The target was the UPF0225 protein PA14_50900 from Pseudomonas aeruginosa.

Target sequence: MTQPTCPCGSGDPLDDCCGRYHQGHPAPTAEALMRSRYSAYALGLVDYLRDTTLPAQQAGLDLDGIRAWSHGSTWLGLEVENHEVLGGQPEHARVTFVARWHDAEGEHAHRECSGFVQRNGRWYFLDPTVALKLGRNDPCPCGAGGKLKKCCGPWIT

Starting minibinder sequence: PLSKKLKRMVEGYKQVIEINELETYEEAKKVVDEGKISAGQPSKEEMEQLLEEIKKYIEEKAKQ

The predicted pose of the binder on its target:
């Protein structure tokens, strides 16, 4: 019996890779979360993309746009180039990757260095396209109690 | 008039500008050019509109 391989390019079956996180297991690292979010785009799992974004940013997400991109694209692959954990309270990380897809306008490649924060045992993506209308000295929306400029702010780039 | 998608991007980059205290259009443009995407890649026209809005924002801040 052949299981589909995970879209993230790990070489593992989906059910033994990103599928576990889609079903509810917390991703153990920012890289694992990022791979699972790529797989979610490839599989059309829009709720997963919403639920793994910083909770304070979730209401501002363009879910219709996310669905259109996910569904309207053929996802061609993911290459993870770097994973950097910078510690602190709360813990932050960056993952540098290249995602590739094809749509009506042709093939695309996008290189990104995405920021992540861990809260209460779960990693969350920090979406720079969702503004929260907060000042740099306001409490960070991650809920850890620090100022935005000293917590998630530099990571939302 | 700016699309809903473009308005969201403009507001996001204004936040980045404020948090990181970017002062010049060159600094802001670099951030936009290296920008992250979550709901699809902006068209060339959308990118031009975004950069114009960010330029206006930087220029307006410089007058304060």
């Amino acid at each position: 019996m052949t299981q589909p391989t995970c879209p993230c390019g790990s070489g593992d079956p989906l059910d033994d890779c990103c599928g576990r996180y889609h079903q509810g297991h917390p991703a153990p690292t920012a890289e694992a979360l990022m791979r699972s979010r790529y797989s979610a785009y490839a599989l059309g799992l829009v709720d997963y993309l919403r639920d793994t974004t910083l909770p304070a940013q979730q209401a501002g997400l363009d879910l219709d746009g996310i669905r259109a991109w996910s569904h309207g694209s053929t996802w061609l692959g993911l290459e993870v180039e770097n994973h950097e954990v910078l510690g602190g309270q709360p813990e932050h990380a960056r993952v540098t990757f290249v995602a590739r897809w094809h749509d009506a306008e042709g093939e695309h490649a996008h290189r990104e260095c995405s920021g992540f924060v861990q809260r209460n045992g779960r990693w969350y993506f920090l979406d720079p396209t969702v503004a929260l209308k907060l000042g740099r000295n306001d409490p960070c929306p991650c809920g850890a109690g620090g100022k935005l400029k000293k917590c998630c702010g530099p990571w939302i780039t | 008039p700016l699309s809903k998608k473009l308005k969201r991007m403009v507001e996001g980059y204004k936040q980045v500008i404020e948090i990181n205290e970017l002062e010049t259009y060159e600094e802001a443009k670099k951030v936009v050019d290296e920008g992250k995407i979550s709901a699809g890649q902006p068209s060339k026209e959308e990118m031009e509109q975004l950069l114009e809005e960010i330029k206006k924002y930087i220029e307006e801040k410089a007058k304060q």

All structures and effects on binding described here were predicted by computation, and none was measured.

The first candidate introduced G35A+K36F into a binder loop, and the predicted outcome for binding was an improvement. Binder K36 had rested against target E112, P128 and T157, hydrogen bonding to the T157 backbone. F36 instead lay among target Y41, W69, F97 and F125 and bonded to E112 through its backbone, while binder A35 only grazed the surface. Binder I37 left target W69, W101 and H110, and binder E34 gained a backbone hydrogen bond with target C113. The aromatic cluster plausibly suited a phenyl ring, although neither replacement was tested alone. This candidate became the working design.

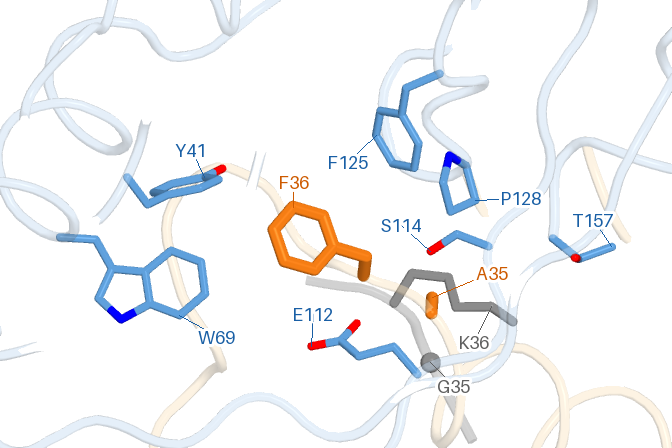
G35A+K36F near target Y41, W69, E112 and F125, with old side chains in gray, new ones in orange and target residues in blue. Each close-up shows one of several predicted models, with close polar atoms joined by dashes; the text counts only contacts that most of the models share.

According to the model, Q41P impaired recognition of the target. In the binder loop, Q41 had contacted target W101 and H110 and hydrogen bonded to the latter, whereas the proline candidate could not be placed reliably. Losing that bond or restricting the backbone may have been costly in this sequence context. Q41 was retained.

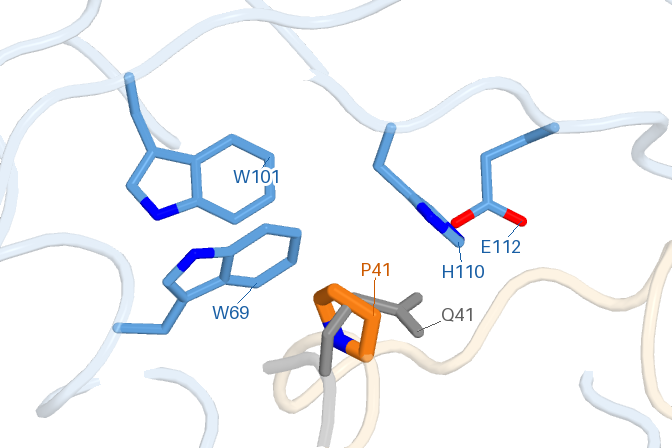
Q41P beside target W69, W101, H110 and E112.

When F36R+I37M was made, predicted binding stayed about level. Binder R36 kept contact with target Y41 and F125 and formed a salt bridge with E112, but it lost W69 and F97 and approached the like charge of target R37. Binder M37 only brushed target T129, against which I37 had packed. The salt bridge may have offset poorer packing, and the working design was unchanged.

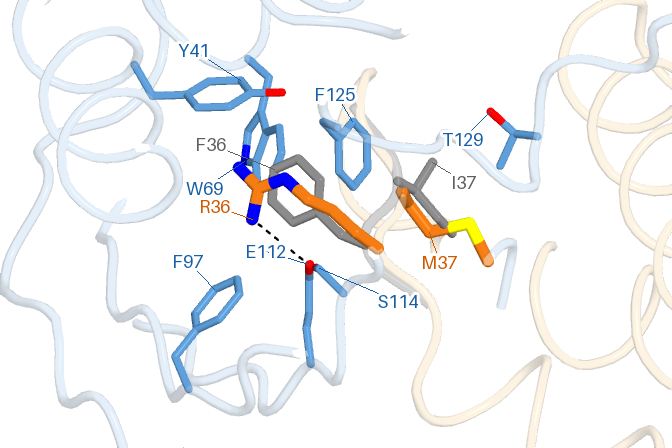
F36R+I37M among target Y41, W69, F97, E112, F125 and T129.

The modelled binding of the A35G+F36R+I37M candidate roughly paralleled that of the working design. Binder R36 again paired with target E112 close to target R37, suggesting a similar trade between attraction and repulsion. Binder G35 made a backbone hydrogen bond to target H110, which M37 also touched, but binder M9 and Y13 withdrew from target T129. None of these replacements was kept.

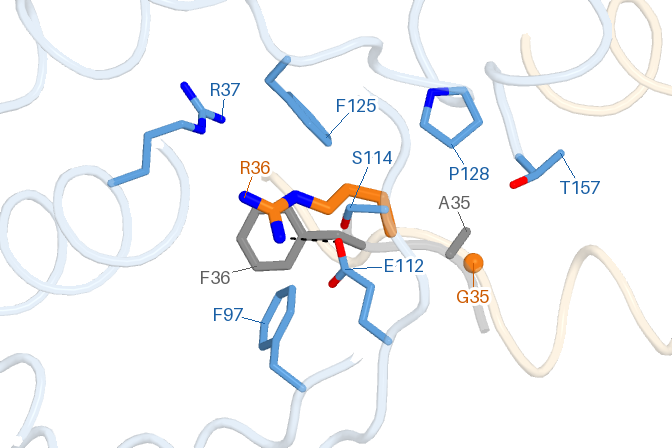
A35G+F36R near target R37, F97, E112, F125 and P128.

Predicted binding after R8F+A39W was far weaker. R8, in the binder's first helix, had hydrogen bonded to the backbone of target G60, and binder A39 had fitted against target D62 and G65. No dependable arrangement emerged for the candidate, which was discarded. Removing a polar contact or crowding the alanine site with tryptophan could each have been responsible.

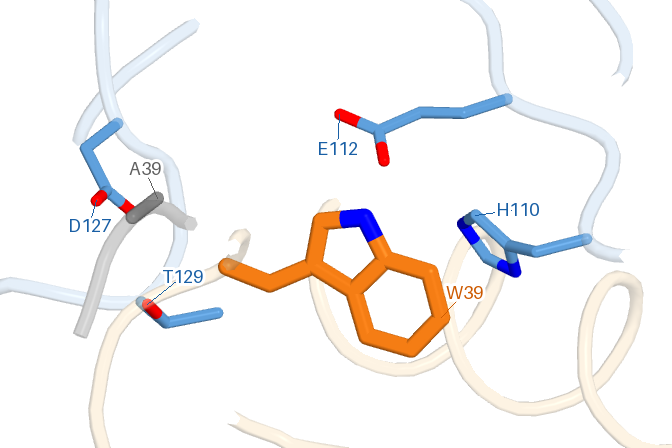
A39W with target H110, E112, D127 and T129, the old binder laid onto the new pose.

The next change was Q41H, and the computed result was better binding. Binder H41 gave up the glutamine's hydrogen bond to target H110, yet stayed against W101 and H110 and also reached W69. A flat imidazole ring apparently complemented this aromatic surface better than an amide. H41 entered the working design.

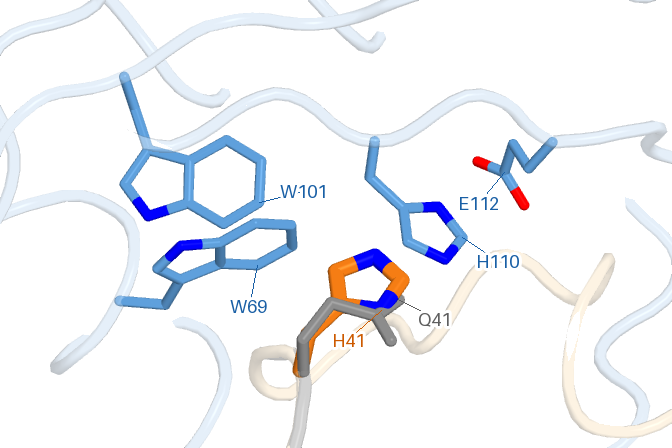
Q41H beside target W69, W101, H110 and E112.

In the model, F36R+A39G severely impaired recognition of the target. Binder F36 had occupied the target's aromatic cluster and A39 had met target D62 and G65, but the candidate had no trustworthy placement. Because R36 had been tolerated in earlier combinations, suspicion fell on glycine, which removes a methyl group and loosens the backbone, or on the pairing itself. Both replacements were dropped.

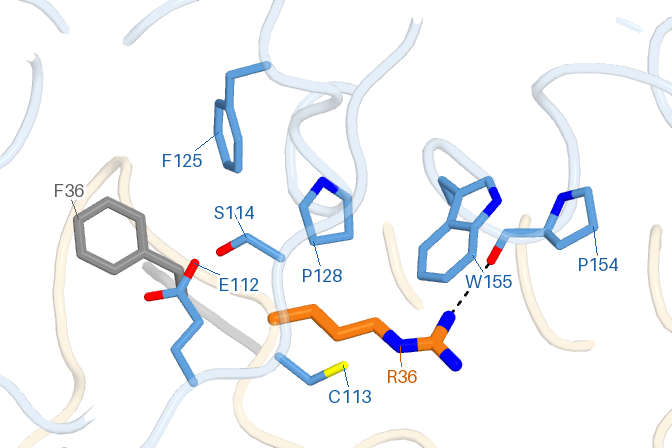
F36R with target E112, C113, S114, F125 and P128.

With F36R made alone, predicted binding probably went down. Binder R36 preserved contact with target Y41, F97 and F125 and added the salt bridge to E112, again near target R37. However, neither it nor binder H41 now touched target W69. Repulsion and lost aromatic packing may have outweighed the new charge pair here, and the milder outcome suggested that A39G had contributed to the preceding decline. F36 remained.

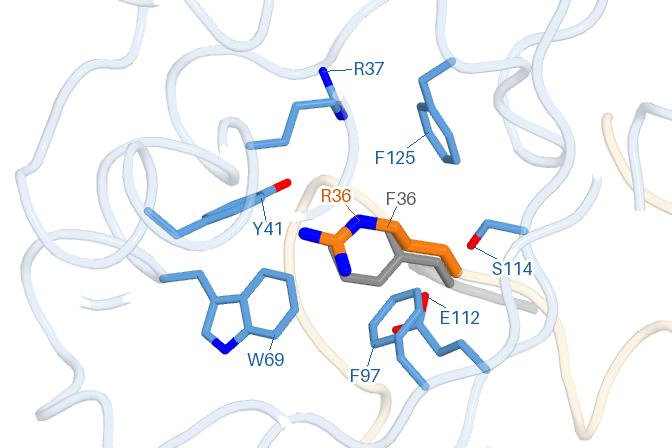
F36R among target R37, Y41, W69, F97, E112 and F125.

The M9I+Y13F+H41P candidate outperformed the working design in predicted binding. In the binder's first helix, I9 still met target T129, and F13 still met P128 and T129. Binder P41 lay against target W69 and W101 but no longer H110. Proline rings often pack well on tryptophan, yet Q41P had been unfavorable, so the helix replacements may have accommodated or compensated for it. The contacts did not clearly explain the gain, and all three replacements were carried forward.

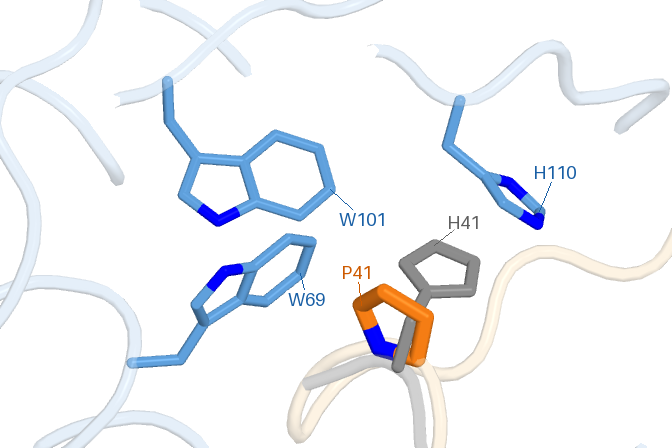
H41P beside target W69, W101 and H110.

The binder next received G12A+D33E, with essentially no change in computed binding. Binder A12 settled against target T129, V130 and A131, which glycine had only skimmed, while binder E33 stayed as marginal to target H110 and R111 as D33 had been. Binder F13 lost target T129, and binder V16 lost target P128 and I156, so the added methyl group may simply have redistributed packing along the helix. The pair was not adopted.

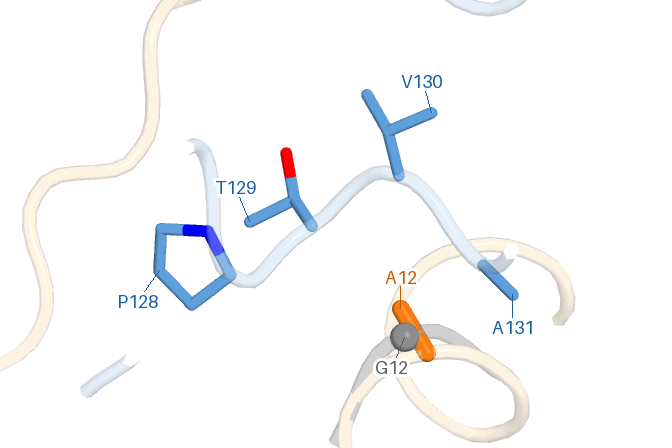
G12A beside target P128, T129, V130 and A131.

By the model's estimate, V10A+V31R slightly enhanced recognition of the target. Binder position 10 had no persistent target contact before or after. In the second helix, V31 had packed against target T157, whereas R31 only grazed P154, I156 and T157. Binder R8 gained a salt bridge with target D62, so the benefit may have been indirect, since the local contacts did not explain it. Both replacements joined the working design.

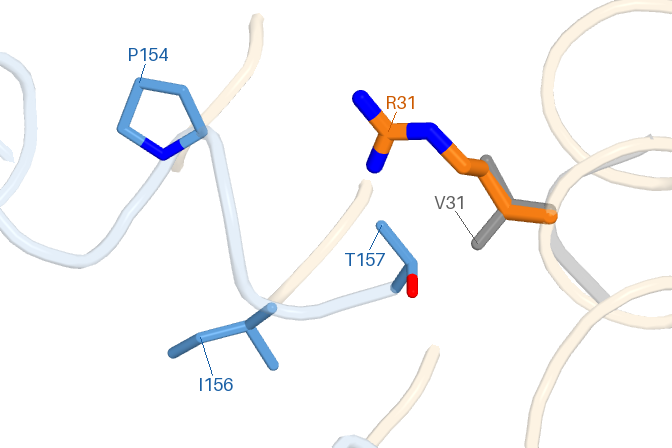
V31R near target P154, I156 and T157.

When G12M+A35Y+I37L was introduced, predicted binding fell sharply. Binder G12 had lain lightly against target P128, T129 and A131, and A35 against H110, E112, P128 and T157, while I37 had packed against T129. The candidate's position was too uncertain to assign new contacts. Bulky side chains at two small, close-lying positions could have obstructed the fit, although leucine's different branching may also have mattered. The candidate was set aside.

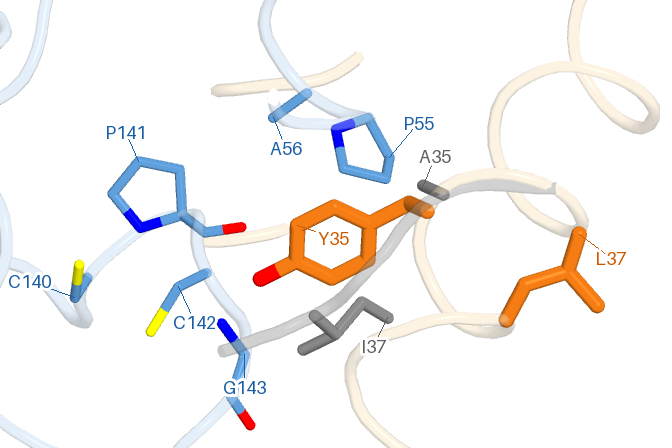
A35Y+I37L with target P55, A56, C140, P141, C142 and G143, the old binder laid onto the new pose.

The G12A+I37Y candidate greatly underperformed the working design in modelled binding. It gave no reliable complex, leaving unknown what became of the contact between binder position 37 and target T129. As G12A had been tolerated alongside D33E, the likelier cause was the exchange of a compact, branched isoleucine for a large aromatic side chain, though this was not isolated. Neither replacement was retained.

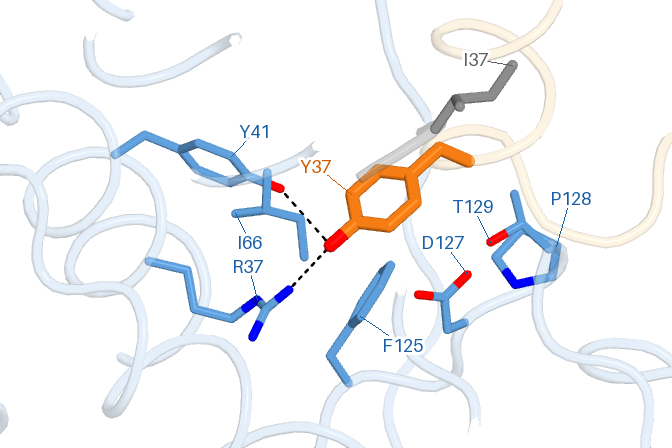
I37Y with target R37, Y41, I66, F125, D127 and T129.

Expected binding after A39N was about the same. Binder N39 kept alanine's contacts with target D62, G65 and I66 and added a hydrogen bond to D62, while binder R31 gained one to target T157. Against this, binder R8 lost its salt bridge with target D62, and F13 parted from target T129. These changes seemingly cancelled, and A39 stayed.

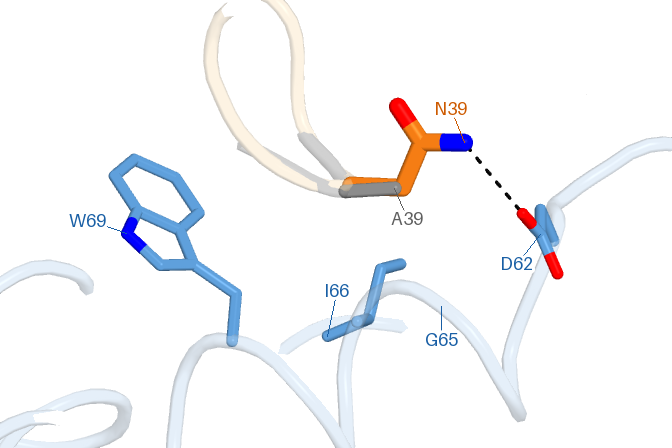
A39N beside target D62, G65, I66 and W69.

The best design was therefore the one reached with V10A+V31R, carrying M9I+V10A+Y13F+V31R+G35A+K36F+Q41P overall. It was predicted to bind far better than the starting design, with moderate confidence in its interface.

Final sequence: PLSKKLKRIAEGFKQVIEINELETYEEAKKRVDEAFISAGPPSKEEMEQLLEEIKKYIEEKAKQ

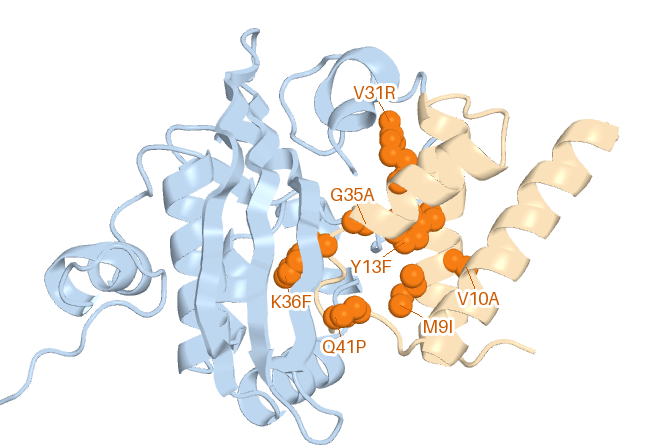
The whole final complex, with the target in pale blue, the binder in pale orange and side chains that differ from the start as orange spheres.

Taken together, the predictions favored a binder loop that presented rings to the target's aromatic surface. Phenylalanine at binder position 36 met target Y41, W69 and F125, while histidine at 41, or proline when accompanied by I9 and F13, met target W69 and W101. Between them, the favored loop kept I37 on target T129, S38 hydrogen bonded to target Y41 and D127, and a modest side chain at 39, alanine or asparagine, against target D62, G65 and I66. The binder's first helix supplied hydrophobic I9 and F13 around target P128 and T129, Q15 at target A131 and L132, and I19 against target L148. Salt bridges joined binder R8 and E21 to target D62 and R136, respectively.

The predictions gave no advantage to arginine at binder position 36, despite its salt bridge. They most strongly disfavored candidates with bulky side chains at 12 and 35, tyrosine at 37, glycine at 39, or tryptophan at 39 together with the loss of R8, although each of these cautions came from replacements made in combination.